Variants of an antibody Fv against a Coprobacillaceae rhodanese domain-containing protein

Target sequence: MLFGKKDIIKSKEINEAYKEFEEDTSIILLCVDEQVTFDECHPVGAQCFPLRIIEDEAKKMLDKDLKYYVYALRKGTSYTAAKKLVKLGYDAYDLGSSIPFRGPEEGFHKKNRKKRKK

Starting Fv: VH: EVQLVQSGAEVKKPGESLKISCKGSGYNFAHFKVGWVRQMPGKGLEWMGDILPRTSKKTYSEKFKVQVTISADKSISTAYLQWSSLKASDTAMYYCARLSSGSIGTNGAYMMYWGQGTLVTVSS VL: DIVMTQTPLSLSVTPGQPASISCRSSQSLVDFYGMSALHWYLQKPGQSPQLLIYKASLRQSGVPDRFSGSGSGTDFTLKISRVEAEDVGVYYCSQSLQLPYTFGQGTKVEIK

Backbone model:
Amino acid sequence: MLFGKKDIIKSKEINEAYKEFEEDTSIILLCVDEQVTFDECHPVGAQCFPLRIIEDEAKKMLDKDLKYYVYALRKGTSYTAAKKLVKLGYDAYDLGSSIPFRGPEEGFHKKNRKKRKK
Amino acid sequence: EVQLVQSGAEVKKPGESLKISCKGSGYNFAHFKVGWVRQMPGKGLEWMGDILPRTSKKTYSEKFKVQVTISADKSISTAYLQWSSLKASDTAMYYCARLSSGSIGTNGAYMMYWGQGTLVTVSS
Amino acid sequence: DIVMTQTPLSLSVTPGQPASISCRSSQSLVDFYGMSALHWYLQKPGQSPQLLIYKASLRQSGVPDRFSGSGSGTDFTLKISRVEAEDVGVYYCSQSLQLPYTFGQGTKVEIK
């Protein structure tokens, strides 16, 4: 079985990736959780595009000239989304989980993410 | 703290040009759309259009598309609304607003934070 | 254009009593993600509008929990469980499903 370079999933630590996102207008910070999870809390500037719709909707809604920094609450969701985007021809990086994110957040329960674990 | 501070009130005559400003602070200005909303005296709210500063991509209401120009300068965190030739009917309060970050395929068009408004009066 | 119709247009309320404002859209506001693209704003006398509720039912940070939104599709309600003096002003619903974004006519809330 031959594995091409397209099967290698690039990764970045989410806090370092966020600094790059803030400085580079060609980078999209892509949350691949469902909309309800995104609305509860997300990094400021992130945009929602759930893993569930990637195969059906990416060609209609995403721009191949942009770079996609992909995260989710769970590492497995983020990795799977990034892998699908790469197979579709998008320039995508797996950031993993949003749990270690230390930057600014928005949402109707942005502070409560950590408090709800109590 | 997110703040949007608009330029001061303007009194103009018909035919004059005008450019009013909206300066954002307390957030990464380039990553959020800035929208413009008109409120004519004693009337409700009208969405005019918006701009995403990081890309300069603009969206206009068709009603306003030929009447105004929306622009932004992300290096000074400022959005602008501009008329090349004012009319008396342009007399109104003009608000800028920072829109939500949104989701891919939506416009992210709820106005989370608002400027204080700029009153524009156009009279002979 | 999507027409947003508010009722009532004016409301006079005794302090501490509930208030309810209806907003009806000329077509469904359910977006691609299954959320209603319907938002509520309050413009207090002499002030800029402020966001209260977005996506029909989600409160903006800092908005008191006496404000609640409900509804889906075409019929939406904003409720104030106990009206306070600081709640006076004009309430607007708006839609962001399609361009141009449109607002309801406003509902003026006053204290008796």
């Amino acid at each position: 079985m031959l594995f091409g370079k397209k099967d290698i999933i690039k990764s970045k630590e989410i806090n370092e990736a966020y600094k790059e996102f803030e400085e580079d207008t060609s980078i999209i910070l892509l949350c691949v959780d469902e909309q309800v999870t995104f609305d509860e809390c997300h990094p400021v500037g992130a945009q929602c595009f759930p893993l569930r719709i990637i195969e059906d909707e990416a060609k209609k809604m995403l721009d191949k000239d942009l770079k996609y920094y992909v995260y989710a609450l769970r590492k497995g969701t983020s990795y799977t989304a990034a892998k699908k985007l790469v197979k579709l021809g998008y320039d995508a990086y797996d950031l993993g989980s949003s749990i270690p994110f230390r930057g600014p957040e928005e949402g109707f329960h942005k502070k409560n993410r950590k408090k709800r674990k109590k | 703290e997110v703040q949007l501070v608009q330029s001061g009130a303007e009194v103009k005559k018909p035919g004059e040009s005008l450019k009013i400003s909206c300066k954002g602070s307390g957030y990464n200005f380039a990553h959020f759309k800035v929208g413009w909303v008109r409120q004519m005296p004693g009337k409700g709210l009208e969405w005019m259009g918006d701009i995403l500063p990081r890309t300069s991509k603009k969206t206009y209401s068709e009603k306003f598309k030929v009447q105004v120009t929306i622009s932004a300068d992300k290096s000074i965190s400022t959005a602008y609304l501009q008329w090349s030739s004012l009319k008396a009917s342009d007399t109104a309060m003009y608000y800028c607003a920072r829109l939500s970050s949104g989701s891919i395929g939506t416009n992210g068009a709820y106005m989370m934070y608002w400027g204080q408004g700029t009153l524009v009066t156009v009279s002979s | 254009d999507i027409v947003m119709t508010q009722t009532p247009l004016s409301l006079s309320v005794t302090p501490g009593q509930p208030a309810s404002i209806s907003c009806r859209s000329s077509q469904s506001l359910v977006d691609f993600y299954g959320m209603s693209a319907l938002h509520w704003y309050l413009q207090k006398p002499g002030q800029s509008p402020q966001l209260l509720i977005y996506k029909a039912s989600l409160r903006q940070s800092g908005v008191p929990d006496r404000f609640s939104g409900s509804g889906s599709g075409t019929d939406f309600t904003l409720k104030i469980s106990r009206v306070e003096a600081e709640d006076v002003g004009v309430y607007y619903c708006s839609q962001s499903l399609q361009l141009p974004y449109t607002f309801g006519q406003g509902t003026k809330v006053e204290i008796k």

The starting model placed CDR-H3 against a largely hydrophobic target patch of Leu30, Phe49, Met61 and Leu62. CDR-H1 lay by the target's Phe21 and Val44, CDR-L1 by Pro50 and Ile53, and basic Fv side chains met Asp39 and Glu106. All structures and outcomes here were computed, and none was measured. Numbering runs sequentially along each chain; Fv residues are marked VH or VL, and unmarked residues belong to the target. Each variant was compared with the parent, the best design up to that point.

1. VH Ile104Leu changed the CDR-H3 residue that nestled among Leu30, Gln47, Phe49, Met61 and Leu62 and made a backbone-to-backbone hydrogen bond with Cys48. The variant ranked far lower and was dropped. It could not be placed reliably on the target. Leucine is similarly hydrophobic but branches one carbon farther out, so the patch probably selected for shape as well.

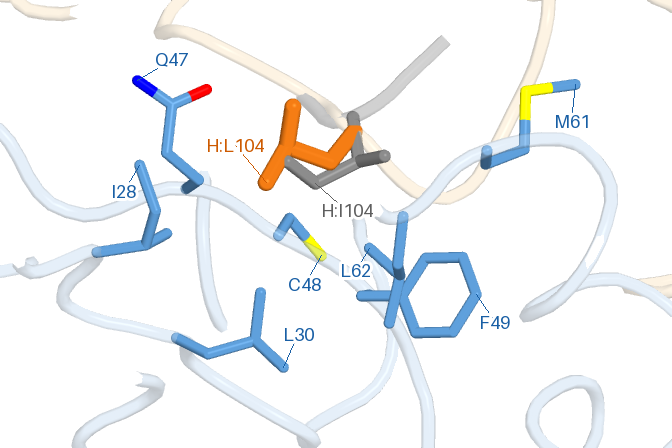
VH Ile104Leu, with the old side chain in gray, the new in orange, and target residues including Leu30, Phe49 and Met61 in blue. The close-ups each come from a single predicted structure, whose polar contacts are dashed; the discussion ignores those that don't recur across predictions.

2. VH Ser101Tyr, VH Gly102Ala and VL Tyr33Arg came together. The serine had hydrogen-bonded to His42, and the glycine had grazed Phe38 and Ala46 through Cys48. The tyrosine had rested against Gln35, Pro50 and Ile53 while hydrogen-bonding to the Cys48 backbone. Predicted binding was far worse, and the parent stayed. No dependable complex emerged; crowding in CDR-H3 or a charge beside nonpolar residues could have been responsible.

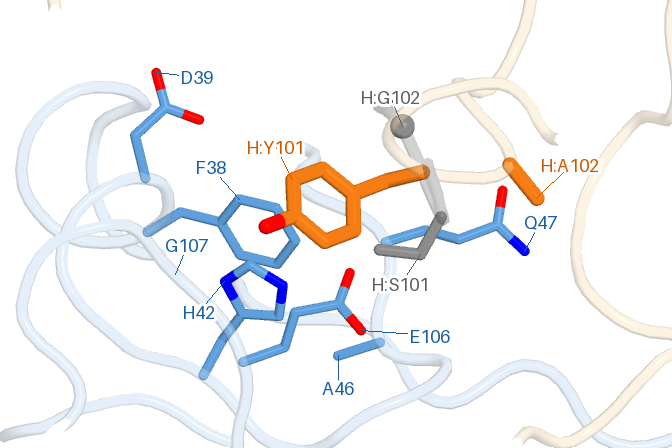
VH Ser101Tyr and VH Gly102Ala with Phe38, His42, Ala46 and Gln47.

3. This variant combined VH Asn28His, VH His31Val and VH Ser101Val. The asparagine had brushed Glu22, the histidine had leaned on Phe21 and Glu22, and the serine had hydrogen-bonded to His42. It scored far below the parent and was discarded. Its placement was uncertain, and no single swap could be blamed.

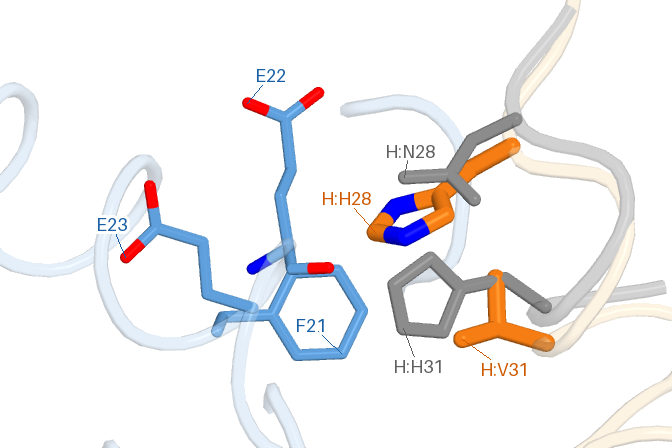
VH His31Val and VH Asn28His, laid onto the parent's pose, with Phe21, Glu22 and Glu23.

4. VH Ser101His put an imidazole in place of the hydroxyl that bonded to His42. The variant ranked about level with the parent and was not kept. The histidine lay against Gly45 and Gln47 and hydrogen-bonded to the latter, apparently an even trade for the His42 bond.

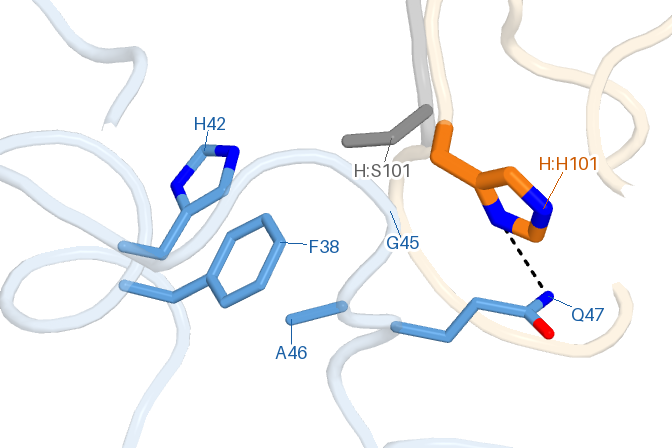
VH Ser101His with His42, Gly45 and Gln47.

5. VH Arg54Phe replaced a CDR-H2 arginine that rested on Thr25. Predicted binding was essentially unchanged, so the arginine stayed. The ring still met Thr25, suggesting that this contact needed no charge. Elsewhere, VH Asn28 gained a hydrogen bond to the Glu22 backbone, while VH Ser101 lost its His42 bond and VL Tyr33 its Ile53 contact.

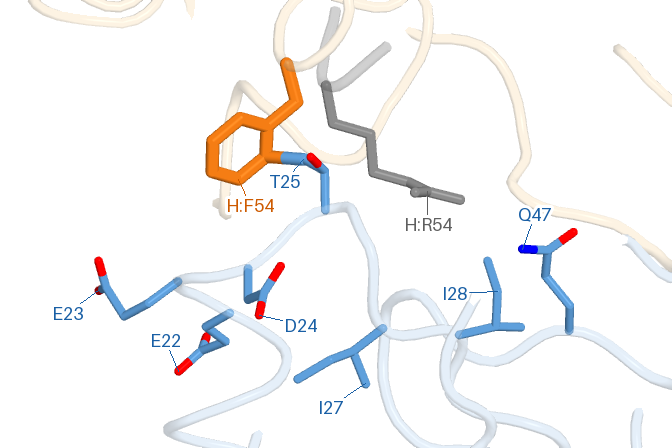
VH Arg54Phe with Asp24, Thr25 and Ile27.

6. VH Arg98Ser shortened the residue at the base of CDR-H3 that formed a salt bridge with Glu106. This variant was predicted to bind more weakly and was set aside. Serine made no lasting target contact, which pointed to the missing charge pair as the cost.

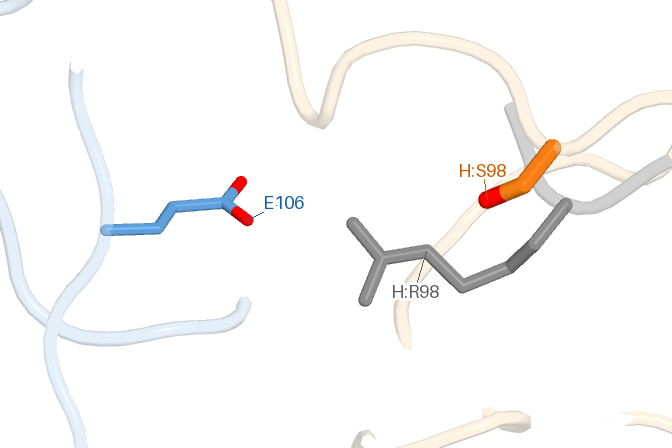
VH Arg98Ser with Glu106.

7. VH Ser101Asp gave His42 an acidic partner in place of a hydroxyl. It ranked worse, and the serine remained. Aspartate touched and hydrogen-bonded to His42 and also bonded to the Gly45 backbone, but VL Tyr33 lost its bond to the Cys48 backbone. The cost of burying a carboxylate near an acidic surface may have outweighed the added contacts.

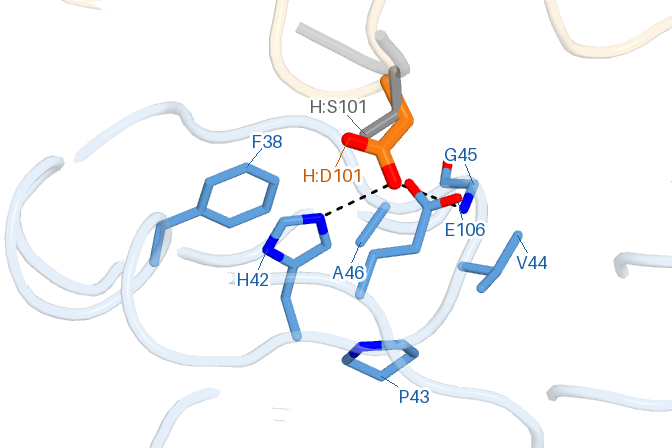
VH Ser101Asp with His42, Gly45 and Glu106.

8. VH Gly108Asn was combined with VL Met35Ser and VL Ser36Thr. The methionine had skimmed Gln35 and Asp39, and the other two had no stable target contact. The variant ranked higher and became the parent. The swapped positions stayed just as peripheral, but VH Asn28 gained a hydrogen bond to the Glu22 backbone, VH Phe32 reached Gly45, and VH Met112 reached Glu106. The bonds from VH Ser101 to His42 and from VL Tyr33 to Cys48 disappeared. The benefit was probably indirect, through loop conformation, and could not be assigned to one swap.

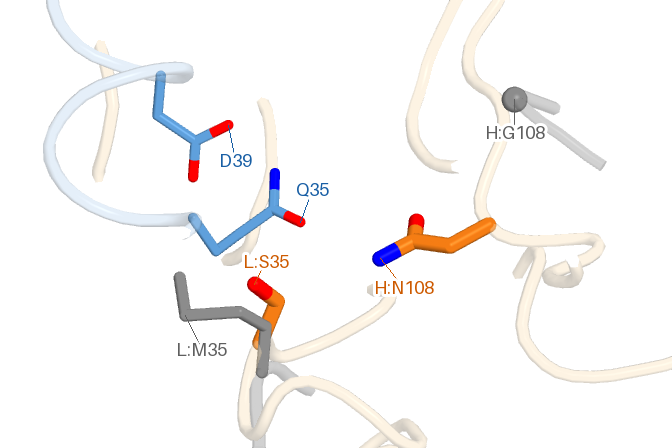
VL Met35Ser and VH Gly108Asn with the target's Gln35 and Asp39.

9. VH Asn28Ser, VH Ile104Asp and VH Met112Asp altered the residues that met the Glu22 backbone, the hydrophobic patch and Glu106, respectively. The combination ranked far worse and was dropped. It gave no trustworthy binding geometry. One carboxylate facing nonpolar side chains and another facing a glutamate were both plausible causes.

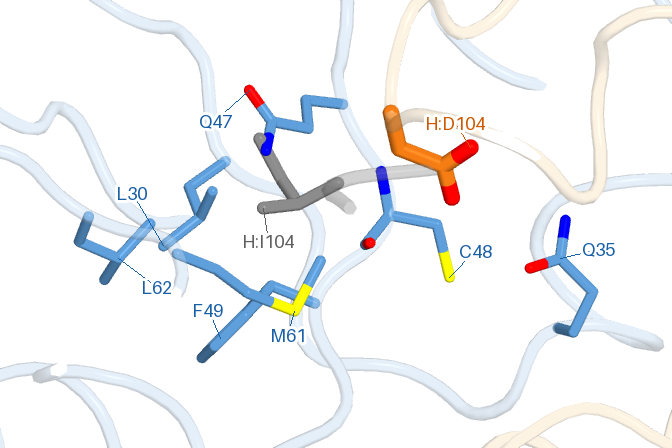
VH Ile104Asp with Leu30, Phe49, Met61 and Leu62.

10. VH Arg54Leu, VH Arg98Asn and VL Lys55Tyr replaced three basic residues. The first had touched Thr25, and the others had formed salt bridges with Glu106 and Asp39, respectively. Binding was predicted to be far weaker, leaving the parent in place. The model settled on no credible arrangement, perhaps because both salt bridges had been removed at once.

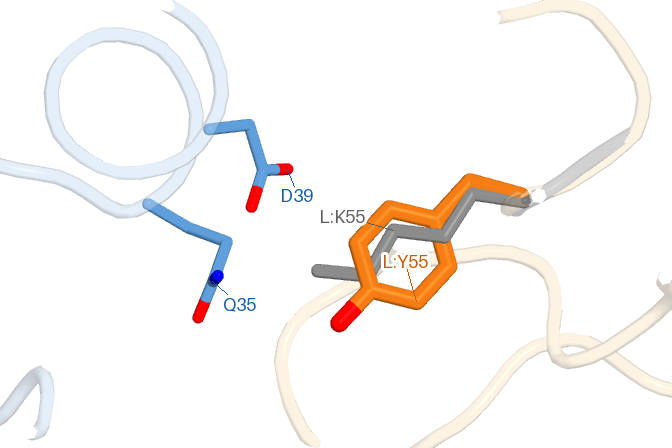
VL Lys55Tyr, overlaid on the parent's pose, with Gln35 and Asp39.

11. VH His31Gln, VH Ser103Gly and VH Met112Ala were made together. The histidine had contacted Phe21 and Thr25 and hydrogen-bonded to the Phe21 backbone, the serine had bonded to Gln35, and the methionine had lain against Glu106. The variant scored far below the parent and was not kept. The Fv shifted: glutamine retained only packing against Phe21, glycine merely grazed Gln35 and Cys48, alanine had no persistent contact, and VH Ser101 left Gly45. Several losses probably added up.

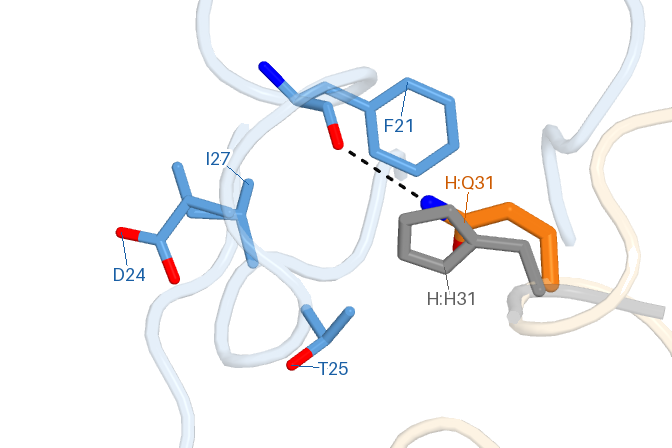
VH His31Gln with Phe21, Asp24, Thr25 and Ile27.

12. VH Gly105Phe added an aromatic ring where glycine had lightly touched Met61. It ranked far lower, so the glycine stayed. The ring reached Phe49 and Met61, but VH Ser101 lost its Gly45 contact and its hydrogen bond to the Ala46 backbone, and VH Ser103 lost its bond to Gln35. Accommodating the ring likely distorted the loop.

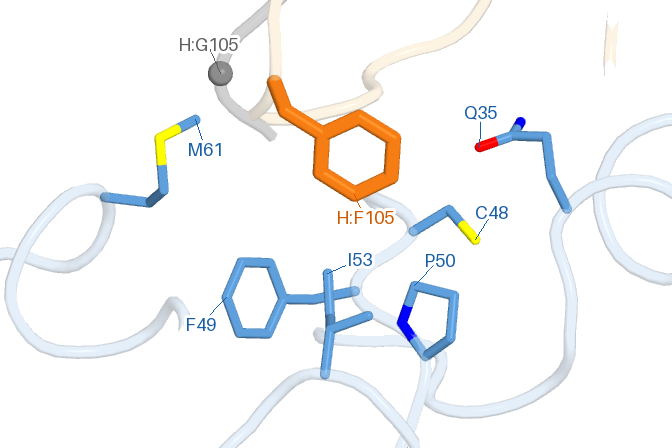
VH Gly105Phe with Gln35, Phe49 and Met61.

13. VH Arg98Asn and VH Met112Lys changed two partners of Glu106, while VL Ser61Ile changed a residue with no regular target contact. The variant was predicted to bind worse and was discarded. Lysine took over the salt bridge, asparagine held no contact, and isoleucine brushed Lys110. VH Asn28 and VH His31 lost their hydrogen bonds to the target backbone, and VH Ser101 left Gly45. A relocated bridge may not have supported the same fit, although the swaps were not separated.

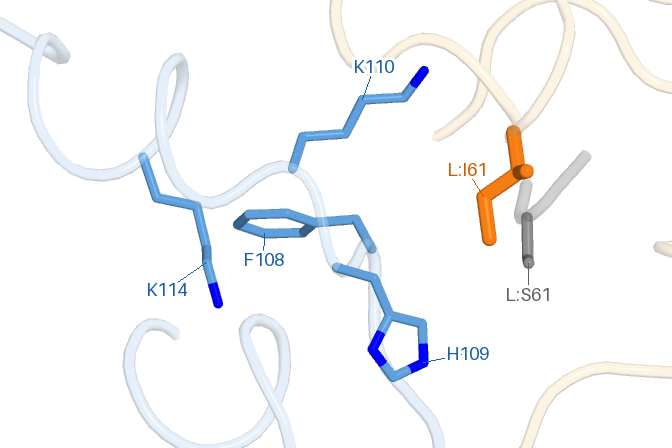
VL Ser61Ile with the target's Phe108, His109, Lys110 and Lys114.

14. VH Ala109Tyr enlarged a CDR-H3 residue that had no sustained target contact. The variant scored above the parent and replaced it. Tyrosine only grazed Gln47, and VH Ser101 lost its Gly45 contact and Ala46 bond. The contacts did not explain the gain, though the ring might have braced the loop.

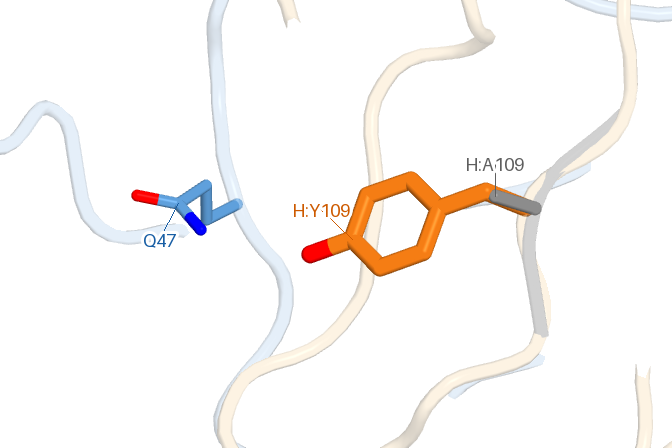
VH Ala109Tyr with Gln47.

15. VH Arg54Ile put a beta-branched side chain where arginine lay against Thr25. It ranked lower and was not carried forward. Isoleucine also touched Thr25, so the contacts offered no clear cause. Since phenylalanine had been tolerated in an earlier parent, reach or shape seemed more relevant than charge.

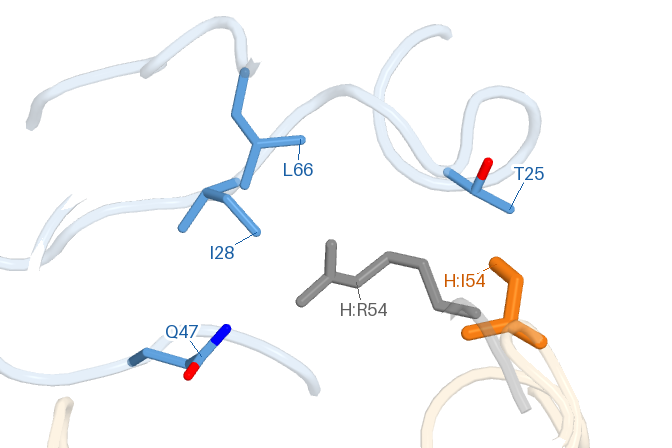
VH Arg54Ile with Thr25, Ile28 and Gln47.

16. VL Tyr33Leu exchanged the CDR-L1 ring that rested against Gln35, Pro50 and Ile53 for a smaller aliphatic group. The variant was predicted to bind more tightly and became the parent. Leucine kept Pro50 and Ile53. Across the interface, VH His31 gained Val44 and Gly45, VH Phe32 traded Gly45 for Glu106, and the CDR-H1 hydrogen bonds to the Phe21 and Glu22 backbones were lost. Leucine probably suited its nonpolar neighbors and let the Fv settle differently.

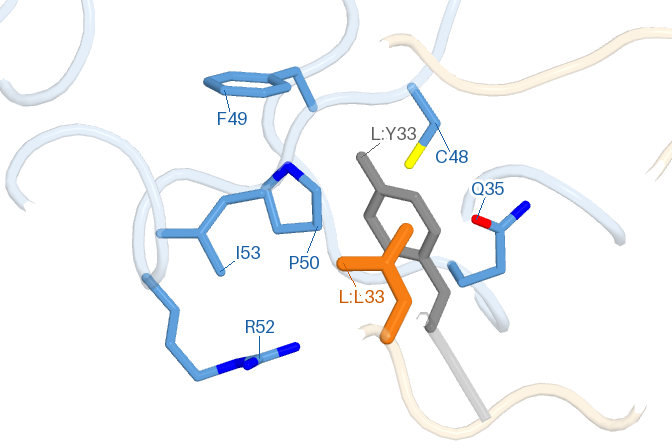
VL Tyr33Leu with Gln35, Pro50 and Ile53.

Variant 16 was the best overall and ranked far above the start, with a confidently predicted interface. It carried VH Gly108Asn, VH Ala109Tyr, VL Tyr33Leu, VL Met35Ser and VL Ser36Thr.

Final Fv: VH: EVQLVQSGAEVKKPGESLKISCKGSGYNFAHFKVGWVRQMPGKGLEWMGDILPRTSKKTYSEKFKVQVTISADKSISTAYLQWSSLKASDTAMYYCARLSSGSIGTNNYYMMYWGQGTLVTVSS VL: DIVMTQTPLSLSVTPGQPASISCRSSQSLVDFLGSTALHWYLQKPGQSPQLLIYKASLRQSGVPDRFSGSGSGTDFTLKISRVEAEDVGVYYCSQSLQLPYTFGQGTKVEIK

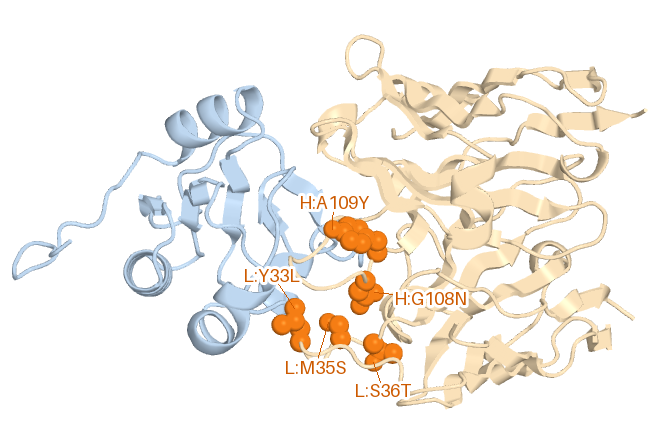
The final complex, with the target in pale blue, the Fv in pale orange, and side chains that differ from the start as orange spheres.

The predictions favored a CDR-H3 with isoleucine at VH 104 in the hydrophobic patch and small residues around it. In the final model, VH Gly102 and VH Ile104 paired with the Cys48 backbone, while VH Ser101 and VH Ser103 hydrogen-bonded to His42 and Gln35. Basic side chains at VH 98 and VL 55 met Glu106 and Asp39, although only VH 98 was tested alone. Nonpolar VL Phe32 and VL Leu33 covered Ile53 and its surroundings, and the rings of VH His31 and VH Phe32 covered the Phe21 and Val44 region. VH 54 ranked best as arginine or phenylalanine, with the final arginine hydrogen-bonding to the backbones of Phe21, Asp24 and Ile27. At the rim, tyrosine was preferred to alanine at VH 109.

The predictions disfavored even leucine at VH 104, as well as a bulky ring at VH 105, aspartate at VH 101, isoleucine at VH 54 and removal of VH Arg98. They rewarded the fit of the whole loop more consistently than extra contacts from one side chain.